Client: One glutamate on the target's surface stands out: it faces both a lysine and a tryptophan of the binder. The target is a bacterial DUF1488 family protein, and the binder is a nanobody, a single antibody domain that grips with three loops, CDR1 to CDR3. Here are the sequences I'm starting from.

Target: MKFIDTAVCRELRFSIGCEEDSGRCYLSIPVSNRLVDYEKYYLITGEMHDAYPANADELQHFAEQCRCRVNDALLLVKPGKDRSGG
Starting binder: QVQLVESGGGLVQAGGSLRLSCGASGTVSNINIMGWYRQASGKQRELVASITISGRAFYADSVKGRFTISRDNAKNTVYLQMNSLKPEDTAVYYCKALQLREGTLLPYWGQGTQVTVSS

Predicted complex (target, then binder):
Amino acid sequence: MKFIDTAVCRELRFSIGCEEDSGRCYLSIPVSNRLVDYEKYYLITGEMHDAYPANADELQHFAEQCRCRVNDALLLVKPGKDRSGG
Amino acid sequence: QVQLVESGGGLVQAGGSLRLSCGASGTVSNINIMGWYRQASGKQRELVASITISGRAFYADSVKGRFTISRDNAKNTVYLQMNSLKPEDTAVYYCKALQLREGTLLPYWGQGTQVTVSS
């Protein structure tokens, strides 16, 4: 997967963009683990992506949900998932 | 496909209360986020409140403490309790649902319900 940022919001600590191969849009947040800093990428709709910056409040709230770990079903990169779709 | 039907809008005096409901029907599996948006005449649509499948709610600053969102996952229904209503709450209120299907997040919108708050 190749994640192509289209905007970065430093004040609210998220980026948005689209994944190159599928065209699926995402919101990403910075995360630290014990060893490195990295990004988590969450599915958003094309509508949510294209309305930025007018919908910055919507994206801020979505990002806060992601930080609370309540949107993990929407992660584009999921550990241990190695199944082809039907 | 998901169909969203809102109810509970109407005319109310300032300081009053209304309760909005939005039921989802059709192919309703994996509706991860439901929420309420509003659009006042001449303004852009704005987020009012959203709630995840786990029940975690988030609110716009303008409605915190006055509005409460809740969700019944068994009925695929979302509610918005609106208390201490002000004239600036006047808008068309729209229900939105985000469904995860086959690795894609799909948006669905209701038709909207008018809320009018008179002074």

What holds them together?

Consultant: That glutamate is the target's Glu47. Binder Lys96, in CDR3, forms a salt bridge with it and with target Glu58, while binder Trp109 hydrogen-bonds to it. Nearby, binder Leu100 and Leu105 cover the target's oily Leu74, and CDR2 lies along a helical stretch around target His61, Gln65 and Val70. Residues are counted straight along each chain, not by an antibody scheme. Every structure and binding outcome we discuss is computed, not measured. Each candidate is compared with the parent, the best design so far, and its substitutions carry forward only if it is predicted to be better.

Client: In the computational model, does leucine in place of Gly103, with isoleucine in place of Thr104, tighten or loosen the complex with the target?

Consultant: It loosens the predicted complex greatly. Both residues sit in CDR3. In the parent, Gly103 makes a backbone hydrogen bond to target Arg24, and Thr104 only grazes Arg24 and Leu43. The candidate has no reliable modelled placement, so its new contacts can't be read. Bulk at the glycine position may be the trouble, but the pair isn't separated.

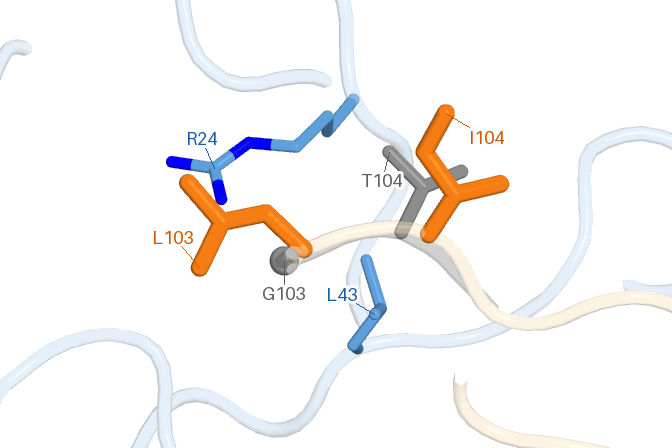
The close-up shows leucine in place of Gly103 and isoleucine in place of Thr104 near target Arg24 and Leu43, with old side chains gray, new ones orange and target residues blue. The close-ups each come from a single predicted structure, whose polar contacts are dashed; only those that persist from model to model count as bonds in the text.

Client: How would serine in place of Leu100, together with phenylalanine in place of Leu105, change the interaction with the target?

Consultant: It would weaken it greatly, by prediction. Leu100 packs against target Leu74, and Leu105 reaches Leu43, Ile44, Thr45 and Leu74. The model can't place the candidate dependably. Serine is small and polar, a poor match for oily Leu74, which may contribute; the share due to phenylalanine is unknown.

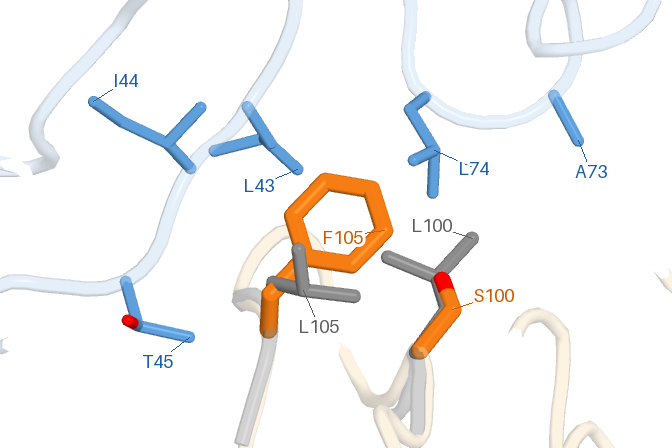
Serine in place of Leu100 and phenylalanine in place of Leu105, laid onto the earlier design's pose, are shown with target Leu43, Ile44, Thr45, Ala73 and Leu74.

Client: Is alanine in place of Leu100, plus isoleucine in place of Thr104, harmful or helpful to the complex with the target?

Consultant: Harmful, and severely so in the prediction. Leu100 again gives up its place against target Leu74, and Thr104 had little to lose beyond a light touch on Arg24 and Leu43. No trustworthy pose emerges. Alanine is oily but short, so it probably covers less of Leu74, though isoleucine may share the blame.

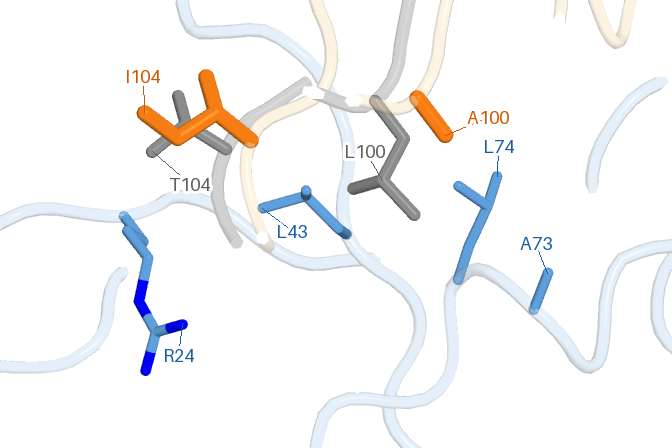
Alanine in place of Leu100 and isoleucine in place of Thr104 are shown with target Arg24, Leu43, Ala73 and Leu74.

Client: Does asparagine in place of Ser54, with leucine in place of Arg56, hurt the binder's binding?

Consultant: No, it helps: predicted binding is better, and this candidate becomes the parent. Both residues are in CDR2. Ser54 has no lasting contact, while Asn54 lightly touches target Val70. Arg56 packs on Val70 alone; Leu56 covers Val70, Cys68 and Gln65. An oily side chain plausibly suits that patch better than a charged one, though the two changes arrive together.

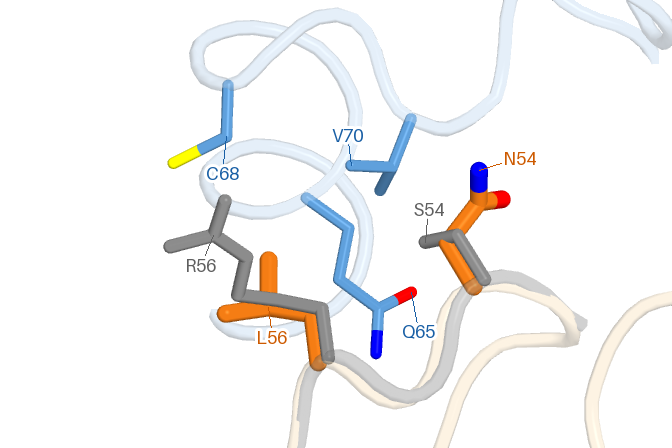
Asparagine in place of Ser54 and leucine in place of Arg56 are shown with target Gln65, Cys68 and Val70.

Client: I'm tempted to drop phenylalanine in place of Thr52 with aspartate in place of Gly103 from the panel. Would that mean missing a better binder?

Consultant: No, drop it; predicted binding declines sharply. In CDR2, Phe52 keeps Thr52's contacts with target Gln65 and Val70 and adds Asn71. In CDR3, Asp103 loses glycine's backbone hydrogen bond to Arg24 and merely brushes Arg24 and Leu43. Leu100 gains Ala73, but Asn32 loses Leu74, Leu56 loses Cys68 and Phe58 loses Glu64. The larger side chains may be disturbing their neighbors.

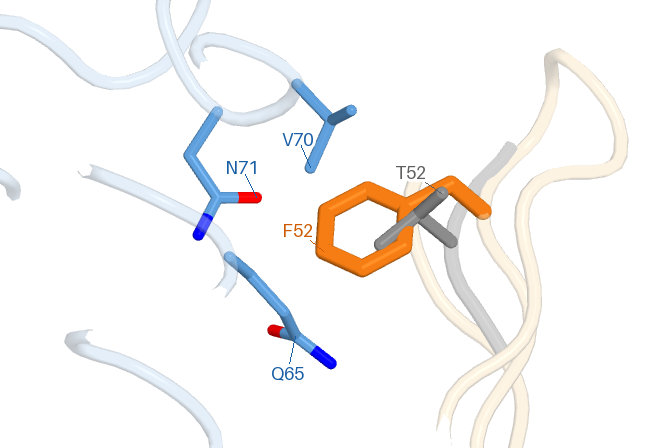
Phenylalanine in place of Thr52 is shown with target Gln65, Val70 and Asn71.

Client: In the computational model, does leucine in place of Phe58, with lysine in place of Leu100, tighten or loosen the complex with the target?

Consultant: It loosens it greatly, the model predicts. Phe58, in CDR2, packs on target His61, Glu64 and Gln65, and Leu100 on Leu74. The candidate's pose is too uncertain to show what replaces them. Lysine's charge is a poor partner for oily Leu74, a likely but unproven part of the loss.

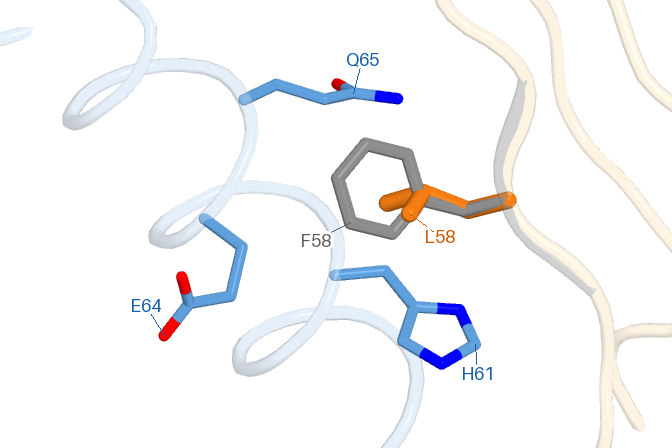
Leucine in place of Phe58, laid onto the earlier design's pose, is shown with target His61, Glu64 and Gln65.

Client: How would phenylalanine in place of Tyr59, together with tyrosine in place of Leu105, change the interaction with the target?

Consultant: It would weaken it greatly, as computed. Tyr59, in CDR2, just grazes target His61, and Phe59 holds nothing steadily. The larger shift is in CDR3: Tyr105 leaves Leu43, Ile44, Thr45 and Leu74 for Cys18, Cys25 and Asp50, hydrogen-bonding to Asp50 and, backbone to backbone, with Gly23. The binder now sits differently. Tyrosine's polar hydroxyl may fit the old oily site poorly.

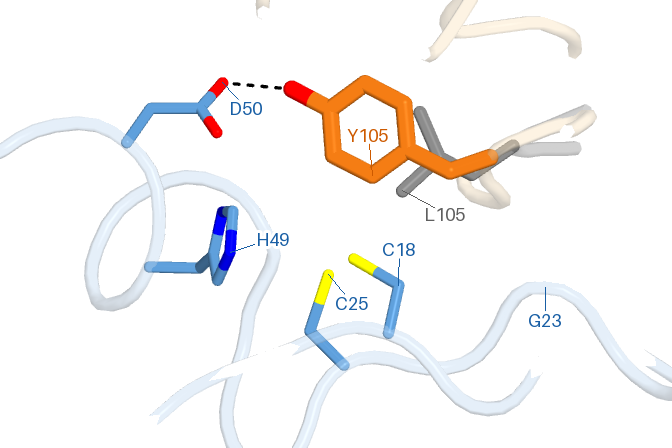
Tyrosine in place of Leu105, with the old binder laid onto the new pose, is shown with target Cys18, Gly23, Cys25, His49 and Asp50.

Client: Is tryptophan in place of Gly103, plus leucine in place of Pro107, harmful or helpful to the complex with the target?

Consultant: Harmful, with a large predicted loss. Gly103 offers its backbone hydrogen bond to target Arg24, and Pro107, later in CDR3, packs on Thr45. Neither contact can be confirmed in the candidate, whose placement is unreliable. Tryptophan is the bulkiest side chain, so crowding at 103 is a reasonable suspicion; leucine's effect stays unresolved.

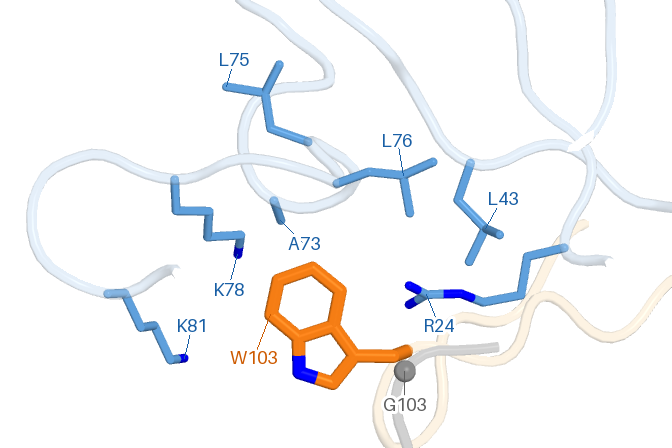
Tryptophan in place of Gly103 is shown with target Arg24, Leu43, Ala73, Leu75, Leu76, Lys78 and Lys81.

Client: Does glycine in place of Phe58, with aspartate in place of Tyr59, hurt the binder's binding?

Consultant: No, it is predicted to help, and the candidate becomes the parent. On paper, contact is lost: Phe58 packs on target His61, Glu64 and Gln65, while Gly58 only skims His61 and Gln65. In exchange, residue 59 goes from grazing His61 to hydrogen-bonding with it through its backbone. Removing bulk at 58 may make room for that bond, but the pair can't be divided.

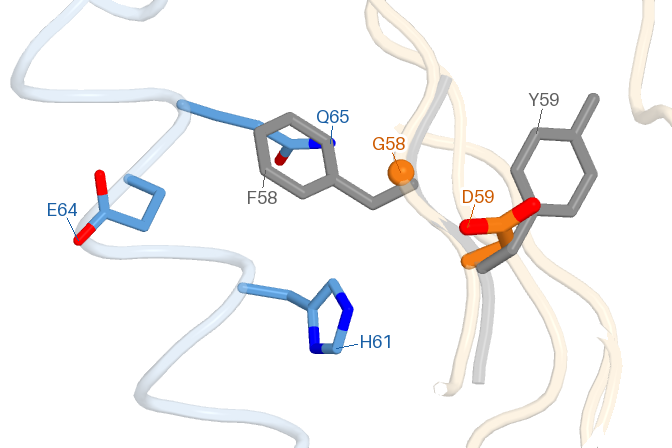
Glycine in place of Phe58 and aspartate in place of Tyr59 are shown with target His61, Glu64 and Gln65.

Client: I'm tempted to drop leucine in place of Asn54 with tryptophan in place of Thr104 from the panel. Would that mean missing a better binder?

Consultant: Yes, keep it; it is predicted to bind better, and it becomes the parent. Leu54 packs on target Val70, just as Asn54 does. In CDR3 the contacts change more: Thr104 barely meets Arg24, whereas Trp104 packs on both Arg24 and Gly23. Tryptophan's broad aromatic surface probably helps there, though leucine may contribute too.

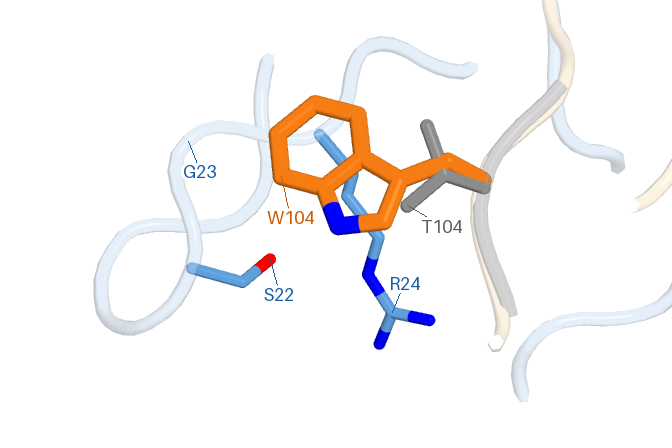
Tryptophan in place of Thr104 is shown with target Ser22, Gly23 and Arg24.

Client: In the computational model, does arginine in place of Leu56, with methionine in place of Leu105, tighten or loosen the complex with the target?

Consultant: It loosens it greatly, by prediction. Leu56 covers target Gln65, Cys68 and Val70, and Leu105 covers Leu43, Ile44, Thr45 and Leu74. With the candidate's pose unsettled, neither set can be counted on. Arginine puts charge back beside an oily patch, which may hurt; methionine's part is unclear.

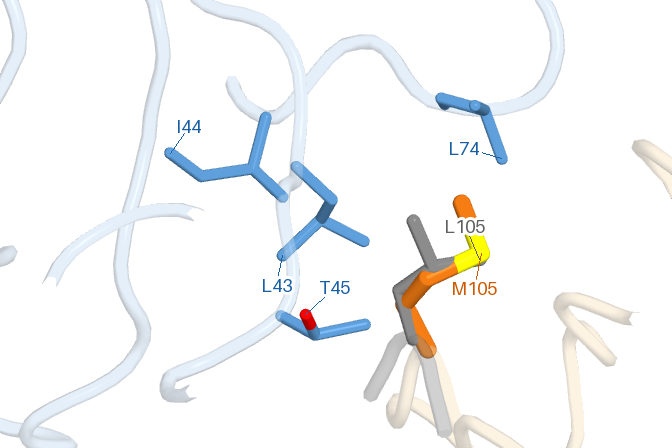
Methionine in place of Leu105, laid onto the earlier design's pose, is shown with target Leu43, Ile44, Thr45 and Leu74.

Client: How would serine in place of Leu56, together with methionine in place of Leu100, change the interaction with the target?

Consultant: It would weaken it greatly, according to the model. At risk are Leu56's contacts with target Gln65, Cys68 and Val70, and Leu100's with Leu74. The modelled position is again untrustworthy. Serine is too small and polar to replace leucine's oily cover, a plausible cause, but methionine at 100 isn't tested alone.

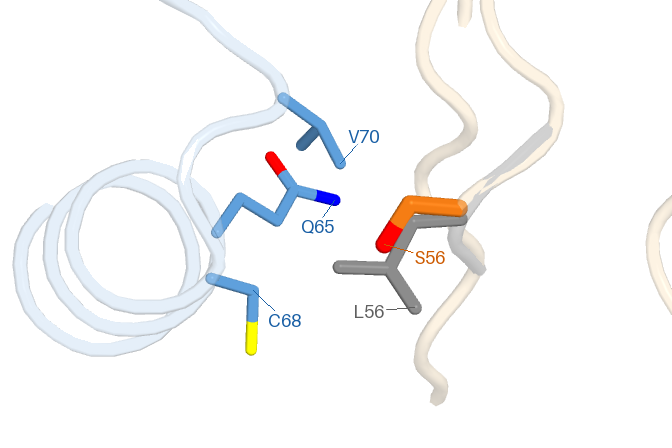
Serine in place of Leu56, laid onto the earlier design's pose, is shown with target Gln65, Cys68 and Val70.

Client: Is valine in place of Ile33, plus serine in place of Leu100, harmful or helpful to the complex with the target?

Consultant: Harmful, again by a wide predicted margin. Ile33, in CDR1, packs on target Phe62, and Leu100 on Leu74. The model gives no dependable view of either replacement. Valine is only slightly smaller than isoleucine, so polar serine facing Leu74 looks the likelier problem, though that is a guess.

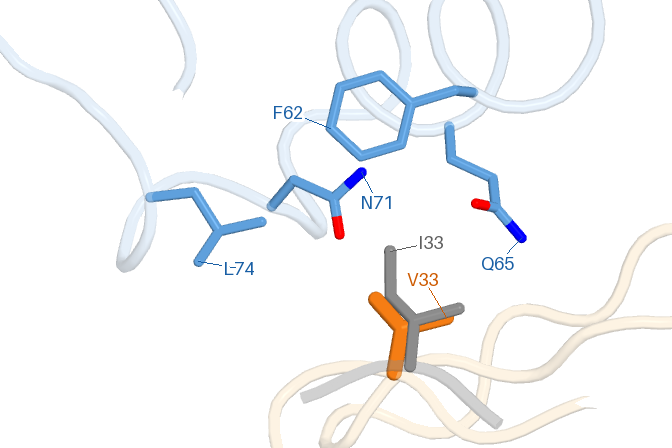
Valine in place of Ile33 is shown with target Phe62, Gln65, Asn71 and Leu74.

Client: Does phenylalanine in place of Leu100, with methionine in place of Leu106, hurt the binder's binding?

Consultant: Yes, predicted binding is worse, though not drastically. Phe100 keeps target Leu74 and even adds Leu43. Met106 grazes Thr45 just as Leu106 does. Elsewhere, Pro107 stops packing on Glu47. That lost contact may matter, but the contacts don't fully explain the decline.

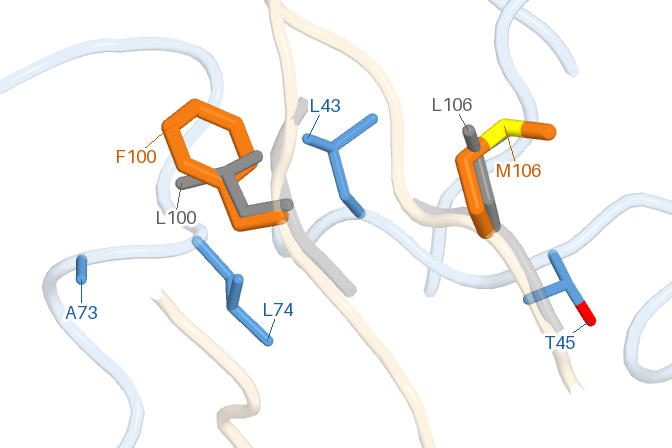
Phenylalanine in place of Leu100 and methionine in place of Leu106 are shown with target Leu43, Thr45, Ala73 and Leu74.

Client: I'm tempted to drop methionine in place of Leu56 with histidine in place of Asp59 from the panel. Would that mean missing a better binder?

Consultant: No, it is predicted to bind about the same, so the parent stays. Met56 keeps target Gln65, Cys68 and Val70 and adds Glu64. His59 retains the hydrogen bond to His61, which comes from the backbone. Methionine, like leucine, is oily and fairly large, which probably explains why so little changes.

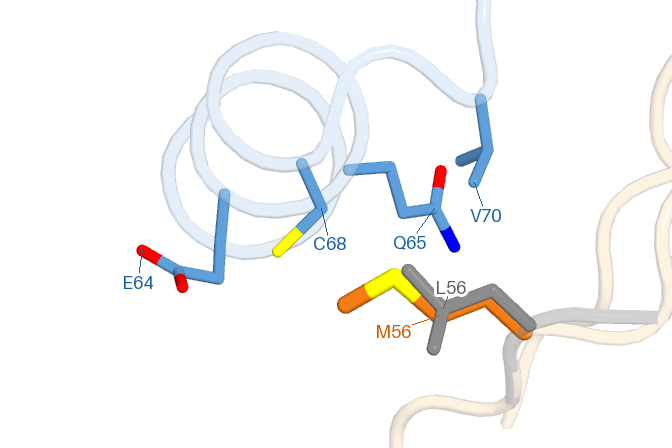
Methionine in place of Leu56 is shown with target Glu64, Gln65, Cys68 and Val70.

Client: In the computational model, does alanine in place of Ile33, with proline in place of Trp104, tighten or loosen the complex with the target?

Consultant: It loosens it greatly, as predicted. Ile33 packs on target Phe62, and Trp104 on Gly23 and Arg24. The candidate can't be positioned with confidence. Both replacements are smaller, so each probably covers less of the target, and nothing here tells them apart.

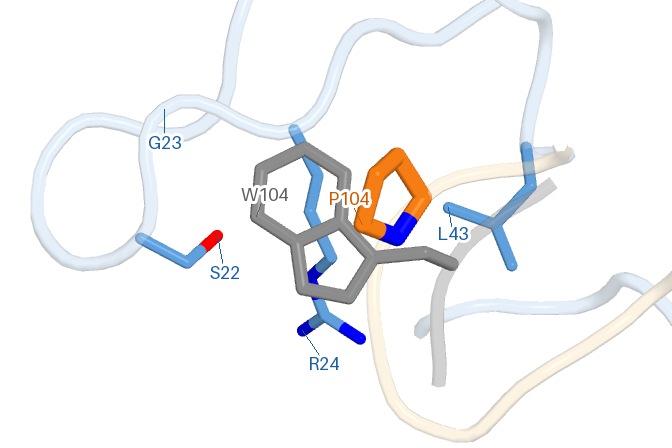
Proline in place of Trp104, laid onto the earlier design's pose, is shown with target Ser22, Gly23, Arg24 and Leu43.

Client: How would alanine in place of Leu100, together with lysine in place of Gly103, change the interaction with the target?

Consultant: It would weaken it greatly in the model. Leu100's packing on target Leu74 and Gly103's backbone hydrogen bond to Arg24 are both in doubt, since no firm pose results. Lysine is much larger than glycine and shares Arg24's positive charge, so it is an unpromising neighbor; short alanine may add to the loss.

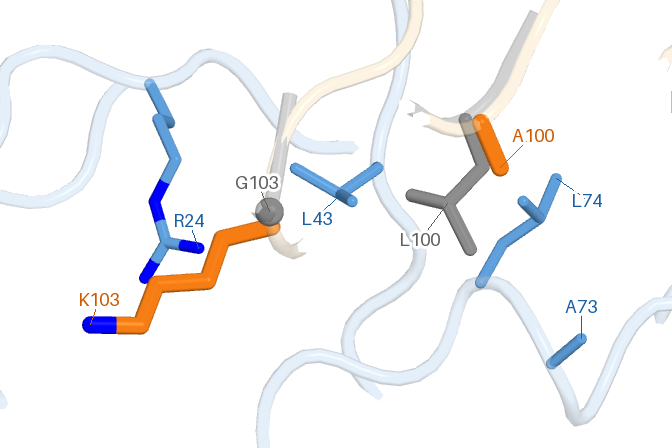
Alanine in place of Leu100 and lysine in place of Gly103, laid onto the earlier design's pose, are shown with target Arg24, Leu43, Ala73 and Leu74.

Client: Is isoleucine in place of Gly58, plus methionine in place of Leu105, harmful or helpful to the complex with the target?

Consultant: Harmful, and the predicted drop is large. Ile58 packs on target His61 and Gln65, where Gly58 only touches them, and Met105 keeps all of Leu105's partners: Leu43, Ile44, Thr45 and Leu74. What disappears is Asp59's backbone hydrogen bond to His61. Bulk at 58 may disturb it, but that alone may not account for so large a drop.

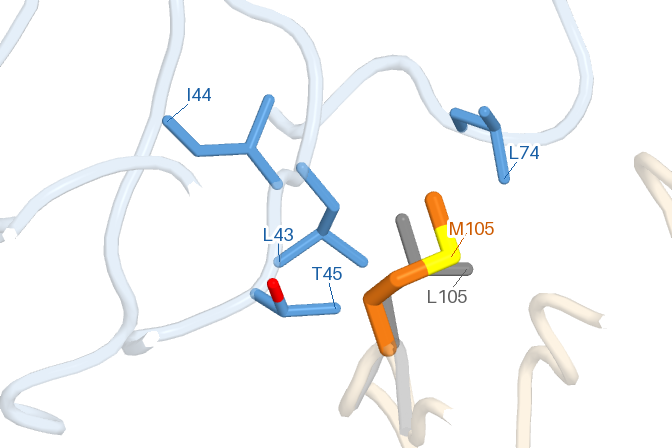
Methionine in place of Leu105 is shown with target Leu43, Ile44, Thr45 and Leu74.

Client: So which design ends up on top, and how does it differ from the start?

Consultant: The parent carrying Leu54, Leu56, Gly58, Asp59 and Trp104 is the overall best, and it is predicted to bind far better than the starting design.

Final binder: QVQLVESGGGLVQAGGSLRLSCGASGTVSNINIMGWYRQASGKQRELVASITILGLAGDADSVKGRFTISRDNAKNTVYLQMNSLKPEDTAVYYCKALQLREGWLLPYWGQGTQVTVSS

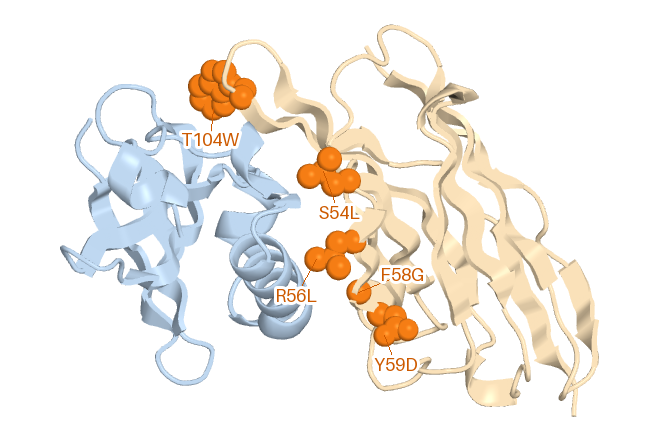
The whole final complex is shown with the target pale blue, the binder pale orange and the side chains that differ from the start as orange spheres.

Client: What does this target want from a binder?

Consultant: The predictions favor an oily CDR3 core. Leu100 faces target Leu74, and Leu105 spans Leu43 to Thr45 and Leu74. Every candidate that changes either one is predicted to be worse, always with a second substitution present, so leucine is the safe choice at both.

In CDR2, they favor a sizeable oily side chain at 56, leucine or methionine, over target Gln65, Cys68 and Val70; arginine and serine there appear only in weaker designs. Leucine at 54 suits Val70. Glycine at 58 goes with the backbone hydrogen bond from 59 to His61, and both aspartate and histidine at 59 allow it.

Near target Arg24, the predictions favor glycine at 103 and broad, aromatic tryptophan at 104. Leucine, aspartate, tryptophan and lysine at 103 all come with large predicted losses, whatever their charge, though never tested alone. Ile33 against Phe62 is also best kept, with the same caution.

Lys96, facing Glu47 and Glu58, and Trp109, facing Glu47, stay unchanged throughout, so their importance is inferred from their contacts. Avoid polar or shortened side chains over the oily patches and bulk at 58 or 103, and don't assume that more contact means better binding.